Side-chain choices in a minibinder against an HTH hxlR-type domain-containing protein

The target is an HTH hxlR-type domain-containing protein, modelled with this sequence: MADHGEAICRQVDDGMTRVFELFGKRWTGLIVATLMPGPVHFADLRRAIPGISERMLSDRLMELASTGLLIREVDAGPPLRVSYRLTEAGLALESALKELGRWAETYLADGGQCPDRFRK

The starting design is a 90-residue minibinder: SAEAAAYRAFQYYADELARVLYGDGGNGGNDDDAGDPEGMRLKSQMLDTMIEILRVLDTGRDPPETYARLARLNRRFARLLARYKRRKNQ

Predicted structure:
Amino acid sequence: MADHGEAICRQVDDGMTRVFELFGKRWTGLIVATLMPGPVHFADLRRAIPGISERMLSDRLMELASTGLLIREVDAGPPLRVSYRLTEAGLALESALKELGRWAETYLADGGQCPDRFRK
Amino acid sequence: SAEAAAYRAFQYYADELARVLYGDGGNGGNDDDAGDPEGMRLKSQMLDTMIEILRVLDTGRDPPETYARLARLNRRFARLLARYKRRKNQ
């Protein structure tokens, strides 16, 4: 009967450790989510994420770039603009994030899940 | 051109800073560089300089003012990076 407790890995594997080392940091998930629809300029990213400082945004973008999840691009025309876009690897997170969202809608925050028209 | 050179320098330094901060598989330049407070300060100064470069690039101002400013900031960044690398080589 306690065997299902032993079927659960007591140590987090390397992949999941790396996931939460990255996504356990503040702002990282919001940055990735903001980039899902397409490339965004640095100033627009900062405005899209209320409360993030330029320092924190730049730092998180550098981390995400170092992992290969996004690319920093510089537009050549006037005005000079820096934009960020997800790589194929970064875009692949969309399905995982959607699965987590469906899971959360099913099992977490019931009151926040239900629109008012369903509850009365 | 001077504009193109300033652009290439920015990209190179941004990549170098990312390597300094996260080059060891996202863990090499962790926030707690406890054995090297001077190295931590240099990383902070490099990040501040990079933010200033990003602000200049985001304003979209006309090229003479823009890449004169970029050139100065790139040189400041280069000096900070050289000091950091020299320190880490010890």

All structures and changes in binding described here are computed predictions, and none has been checked by experiment.

Trial 1. The starting design serves as the first reference, the best design so far. The mutation is Q to E at position 11, in the binder's first helix, where glutamine hydrogen-bonds to target R72 and rests against V74. The variant is predicted to bind worse. It cannot be placed reliably on the target, so contacts do not explain why an acid fares poorly beside an arginine.

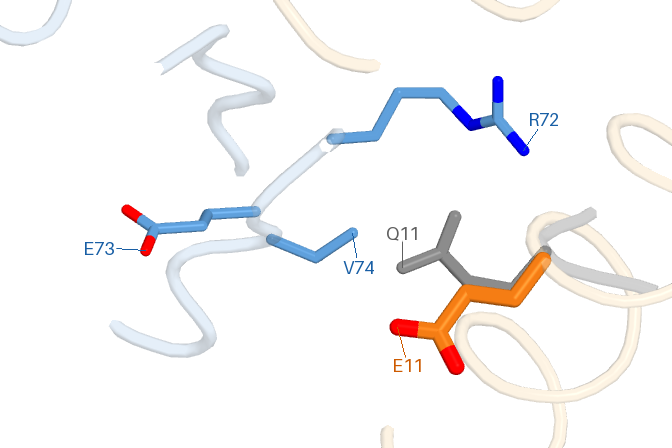
Q to E at position 11, with the old side chain in gray, the new one in orange, and target R72, E73 and V74 in blue. Dashes in these pictures mark polar contacts in a single prediction; the description keeps to bonds found in a majority of the models.

Trial 2. In the second helix, L to V at position 47 shortens a side chain that touches target R55 and M62. Predicted binding is essentially unchanged, and the reference stays. Valine keeps the contact with target R55 but not M62, and a few contacts shift elsewhere. Reaching M62 from this position appears dispensable.

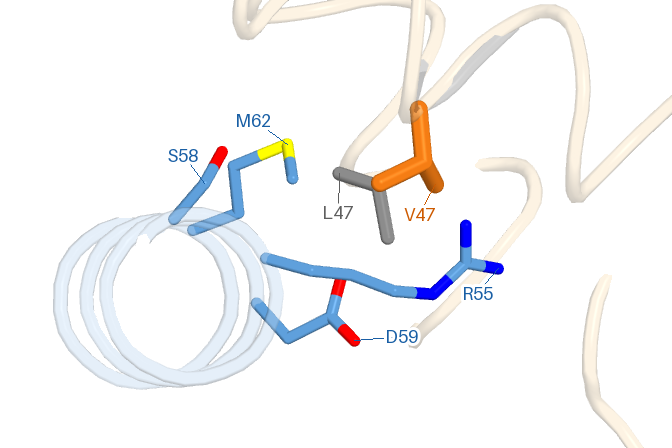
L to V at position 47, with target R55, S58, D59 and M62.

Trial 3. The mutation L to K at position 54 replaces a second-helix leucine lying against target F42 and V82. The calculation strongly disfavors it. No dependable bound arrangement emerges, but a likely cause is the cost of stripping water from a charged amine to set it against two nonpolar side chains.

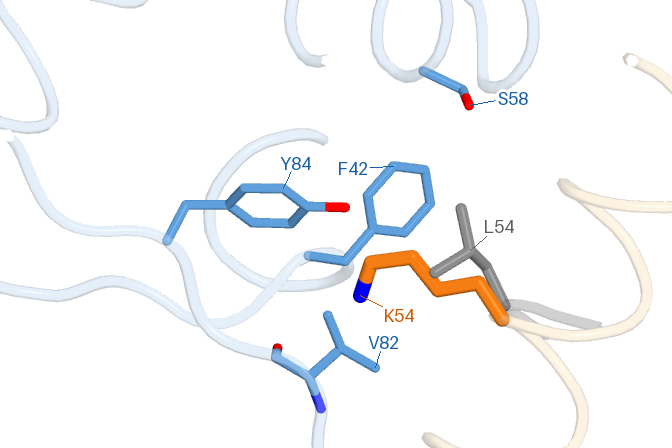
L to K at position 54, overlaid on the reference pose, with target F42, S58, V82 and Y84.

Trial 4. In the first helix, A to D at position 14 alters a small residue that sits against target R72. This variant is predicted to bind worse, and its placement on the target is uncertain. Aspartate can pair with arginine, but a site that fits a methyl group may leave too little room for a carboxylate.

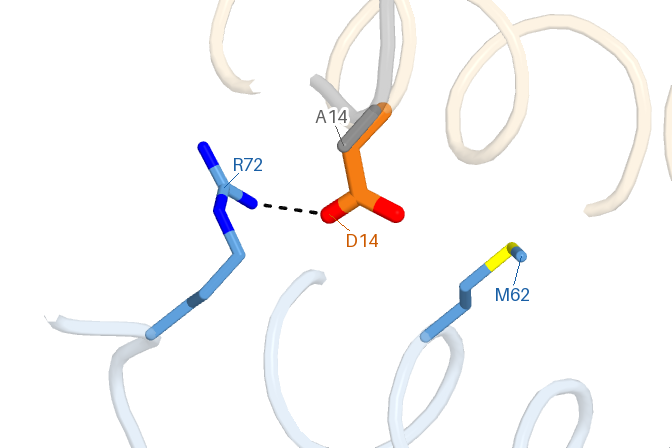
A to D at position 14, with target M62 and R72.

Trial 5. The mutation F to D at position 10 removes a first-helix ring that contacts target R72, V74 and V82. The calculation has no clear preference, so the reference keeps phenylalanine. Aspartate forms a salt bridge with target R72, while binder D15 loses its own. The new charge pair may compensate for the missing nonpolar packing.

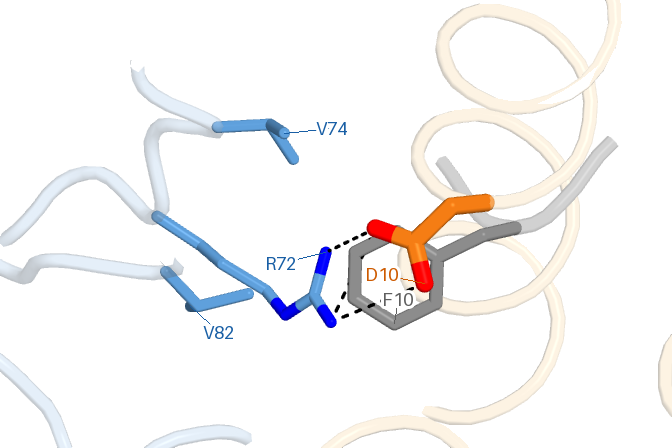
F to D at position 10, with target R72, V74 and V82.

Trial 6. Next comes Q to F at position 11, replacing the glutamine that hydrogen-bonds to target R72 and touches V74. Predicted binding stays about level, and the mutation is not kept. The ring lies against target R72 and E73, while binder L54 loses contact with target V82. Packing can apparently stand in for the hydrogen bond, which suggests that glutamate's difficulty in trial 1 comes from its charge.

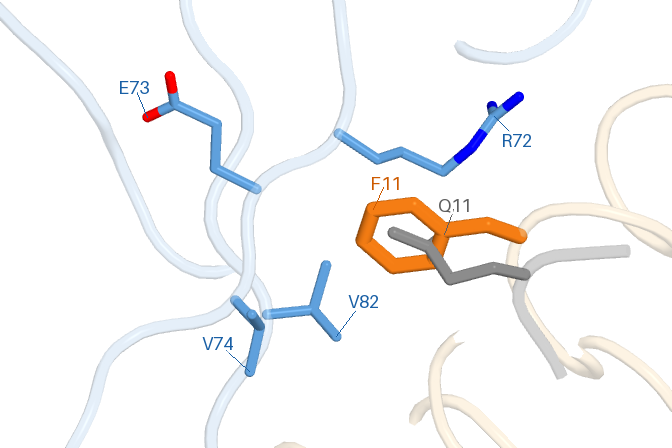
Q to F at position 11, with target R72, E73, V74 and V82.

Trial 7. Near the end of the second helix, D to V at position 58 changes a residue that touches target F42 and A43 and hydrogen-bonds to the A43 backbone. The variant is predicted to bind far worse. The model finds no reliable complex. Valine's side chain cannot accept a hydrogen bond, so the helix may have lost an anchor.

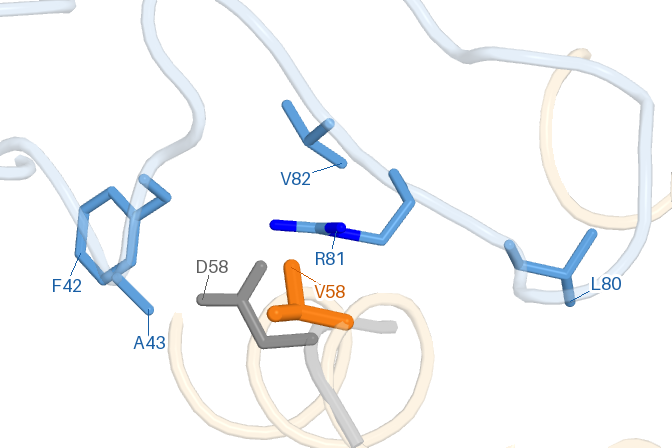
D to V at position 58, overlaid on the reference pose, with target F42, A43, L80, R81 and V82.

Trial 8. The mutation A to L at position 18 enlarges a first-helix residue in contact with target M62. It is disfavored by the calculation. The bound geometry is too uncertain to assign new contacts. Leucine usually suits a methionine neighbor, so its branched shape or lack of a polar group may be the problem here.

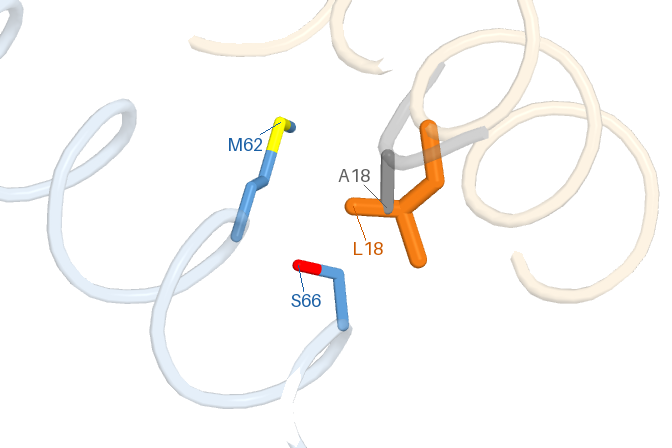
A to L at position 18, with target M62 and S66.

Trial 9. With D to F at position 58, a ring replaces the aspartate that meets target F42 and A43 and bonds to the A43 backbone. Predicted binding is much worse, with no trustworthy placement of the binder. Both a small and a large hydrophobic residue fare badly, supporting the inference that this site needs aspartate's polar interaction.

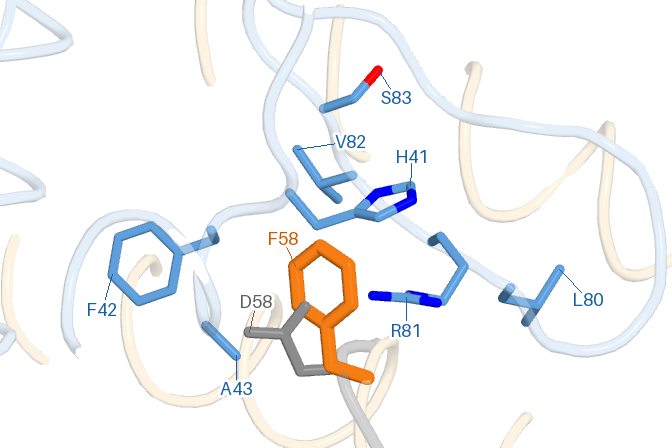
D to F at position 58, overlaid on the reference pose, with target H41 to A43 and L80 to S83.

Trial 10. The mutation L to F at position 57 changes a second-helix leucine that rests on target L80 and V82. The calculation favors it, and F57 enters the reference. Phenylalanine touches the same target residues, while binder D58 loses contact with target F42. The broader ring probably covers this nonpolar patch more fully.

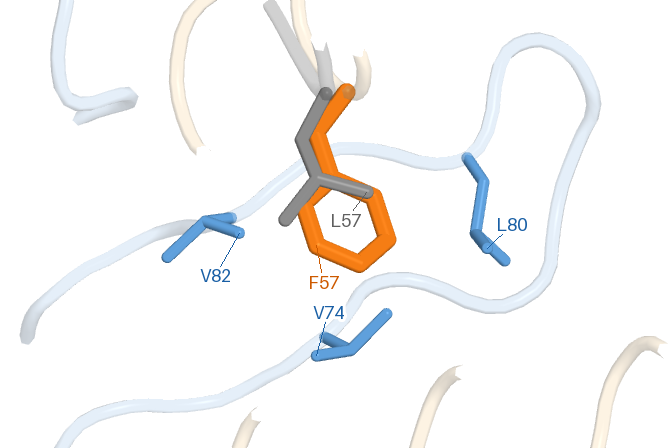
L to F at position 57, with target V74, L80 and V82.

Trial 11. Here L to M at position 47 replaces the leucine beside target R55 and M62. The variant is predicted to bind better, so M47 is carried forward with F57. Methionine lies along target R55 and D59, and binder Q11 gains a hydrogen bond to the backbone of target R72. A flexible, unbranched chain may fit along these charged residues more easily than leucine or valine.

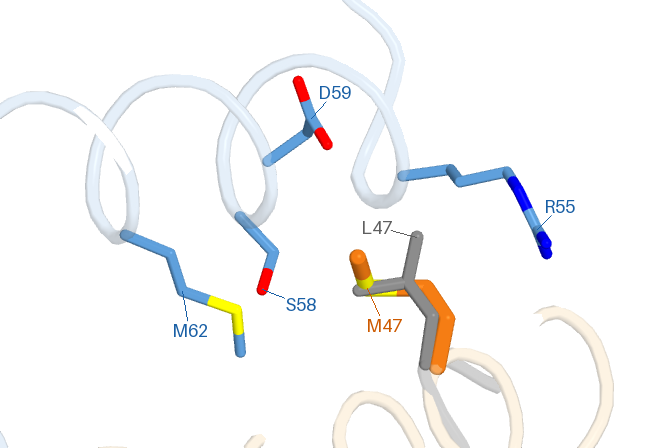
L to M at position 47, with target R55, S58, D59 and M62.

Trial 12. Early in the first helix, Y to E at position 7 removes a tyrosine that, in the current reference, touches target V74, A76 and L80 and hydrogen-bonds to the A76 backbone. This mutation is favored by the calculation and joins the reference. Glutamate retains only the V74 contact, so the contacts do not explain the gain.

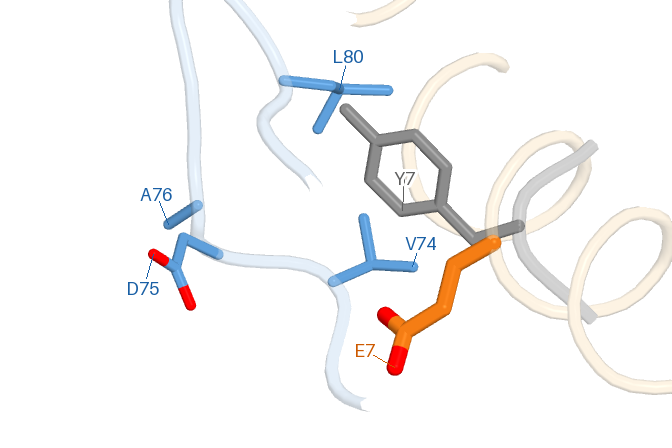
Y to E at position 7, with target V74, D75, A76 and L80.

Trial 13. The mutation A to Q at position 18 lengthens the residue next to target M62. Predicted binding is better, and this variant becomes the reference. Glutamine touches target M62, A65 and S66 and hydrogen-bonds to R72. Elsewhere, binder M47 reaches target S58, and binder F57 gains a backbone hydrogen bond with target R81. Unlike leucine, glutamine offers a slender stem and a polar tip, which plausibly suit this mixed surface.

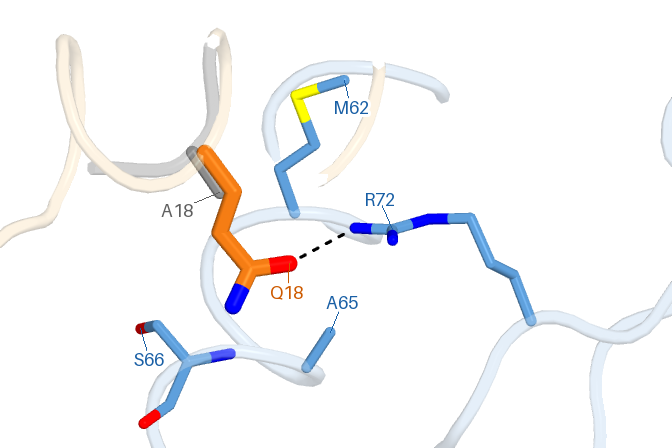
A to Q at position 18, with target M62, A65, S66 and R72.

Trial 14. In the binder's second helix, R to K at position 55 exchanges the salt-bridge partner of target E54. The two designs come out about even in the calculation, and arginine stays. Lysine preserves the bridge, and binder I51 adds a contact with target S58. Either positive side chain seems able to do the job.

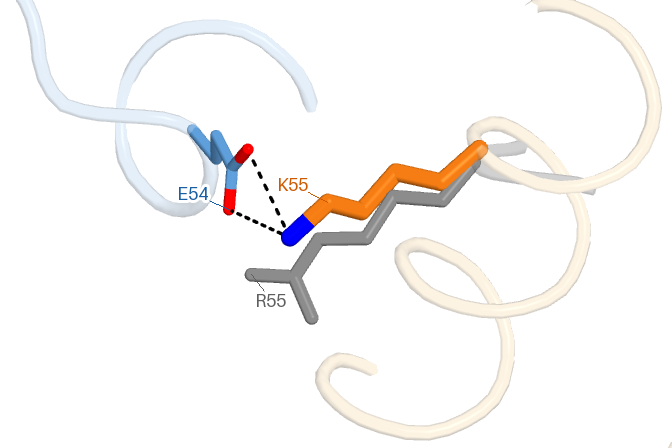
R to K at binder position 55, with target E54.

Trial 15. The mutation F to V at position 57 shrinks the residue that covers target L80, R81 and V82 and shares a backbone hydrogen bond with R81. The variant is predicted to bind worse. Valine still touches L80 and R81 but loses V82 and the hydrogen bond. Among other shifts, a salt bridge between binder D58 and target R81 disappears. Hydrophobic character alone seems insufficient without the size to span the patch.

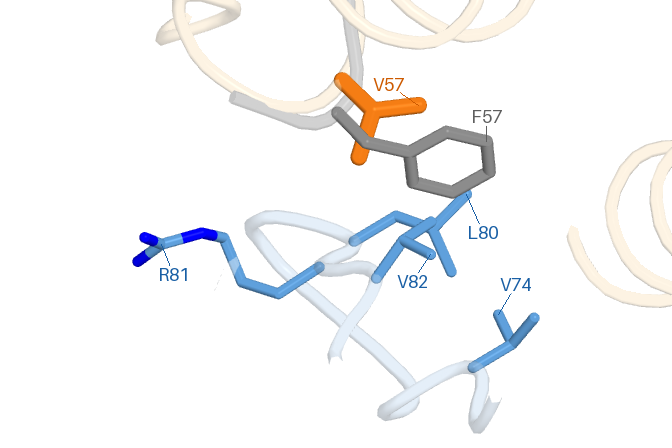
F to V at position 57, with target V74, L80, R81 and V82.

Trial 16. With F to S at position 10, a small polar residue replaces the ring against target R72, V74 and V82. The calculation disfavors this heavily. Serine only grazes R72, and binder Q11 and D15 lose their hydrogen bond and salt bridge to it. Serine probably gives up the packing without the compensating charge that aspartate supplies in trial 5, although the two trials use different references.

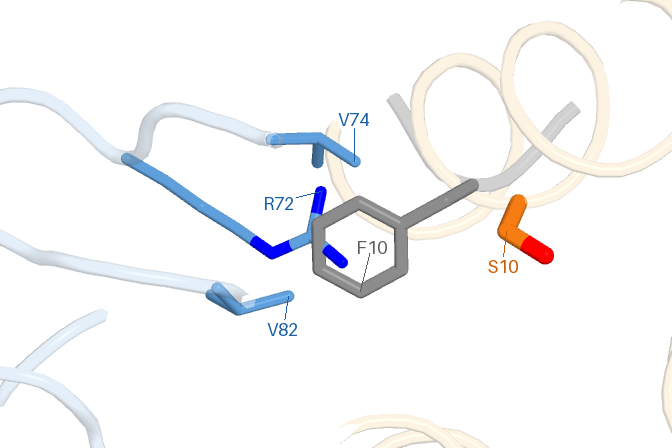
F to S at position 10, with target R72, V74 and V82.

Trial 17. In the first helix, D to S at position 15 replaces an acid that forms a salt bridge with target R72. There is little change in predicted binding, and the reference keeps D15. Serine hydrogen-bonds to the same arginine, suggesting that a neutral polar partner is enough here.

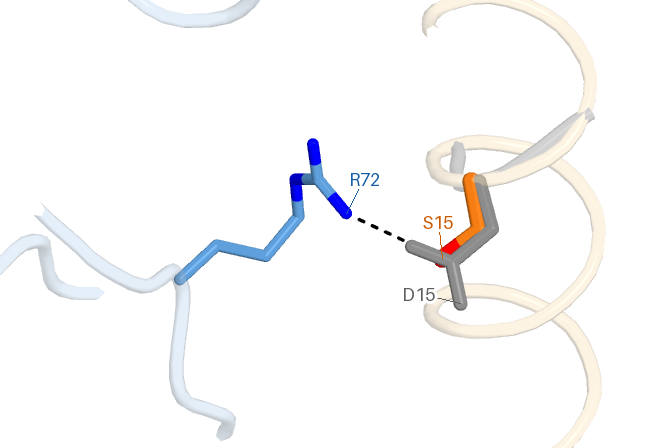
D to S at position 15, with target R72.

Trial 18. The mutation F to E at position 57 puts an acid where the ring meets target L80, R81 and V82. This design is predicted to bind far worse. Glutamate touches L80 and V82 and forms a salt bridge with target R72, but target R81 loses both the backbone hydrogen bond and its bridge to binder D58. The new charge pair probably cannot repay those losses and the cost of a carboxylate on a nonpolar patch.

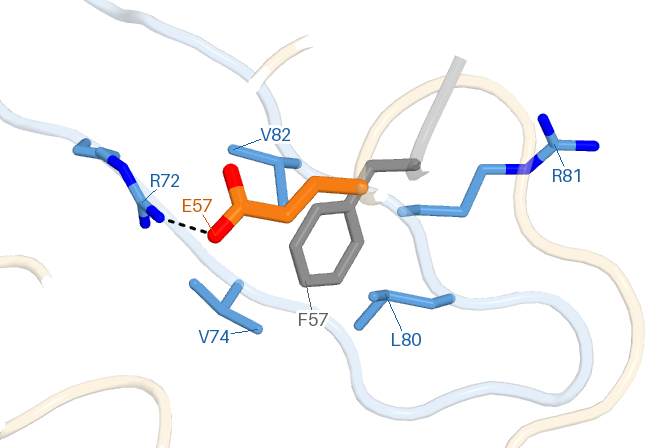
F to E at position 57, with target R72, V74, L80, R81 and V82.

Trial 19. In the first helix, L to V at position 17 shortens a side chain resting on target M62. The calculation disfavors the mutation. Valine still touches M62, while binder A14 trades its packing against target R72 for a backbone hydrogen bond and other contacts appear nearby. These shifts give no clear explanation, though valine's shorter reach and lower helix propensity may contribute.

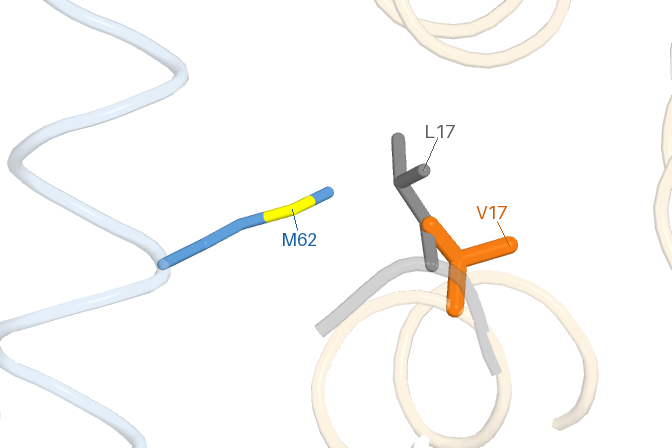
L to V at position 17, with target M62.

The best design in the series is the reference from trial 13, which is predicted to bind far better than the start and has a confidently modelled interface. It carries Y to E at position 7, A to Q at position 18, L to M at position 47 and L to F at position 57.

Its sequence is: SAEAAAERAFQYYADELQRVLYGDGGNGGNDDDAGDPEGMRLKSQMMDTMIEILRVFDTGRDPPETYARLARLNRRFARLLARYKRRKNQ

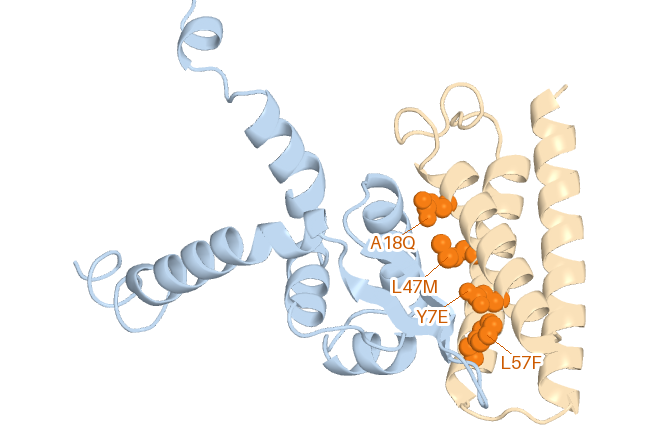
The whole final complex, with the target in pale blue, the binder in pale orange, and side chains that differ from the start as orange spheres.

Against this target, the predictions favor substantial nonpolar side chains over the surface formed by target F42, V74, L80 and V82. Binder F10, L54 and F57 supply them, and at position 57 the aromatic ring is preferred to both leucine and valine. Beside this patch, the predictions favor aspartate at binder position 58, which bonds to the backbone of target A43 and pairs with R81.

Around target R72 and the helix bearing M62, the calculation prefers a small alanine at binder position 14, leucine at 17 and the long, polar glutamine at 18. It also favors a flexible methionine at 47, against target R55, S58 and D59, and glutamate over tyrosine at 7, for reasons that remain unclear. There is more freedom at binder position 11 (glutamine or phenylalanine), 15 (aspartate or serine) and 55 (arginine or lysine).

The changes to avoid most, by predicted binding, are lysine at binder position 54, glutamate at 57, a hydrophobic residue at 58 and serine at 10. Acids at 11 or 14, leucine at 18 and valine at 17 or 57 are also disfavored. Adding an acid near target R72 brings no predicted gain at binder positions 10, 11, 14 or 57, so the predictions favor polar contacts that leave the nonpolar packing intact.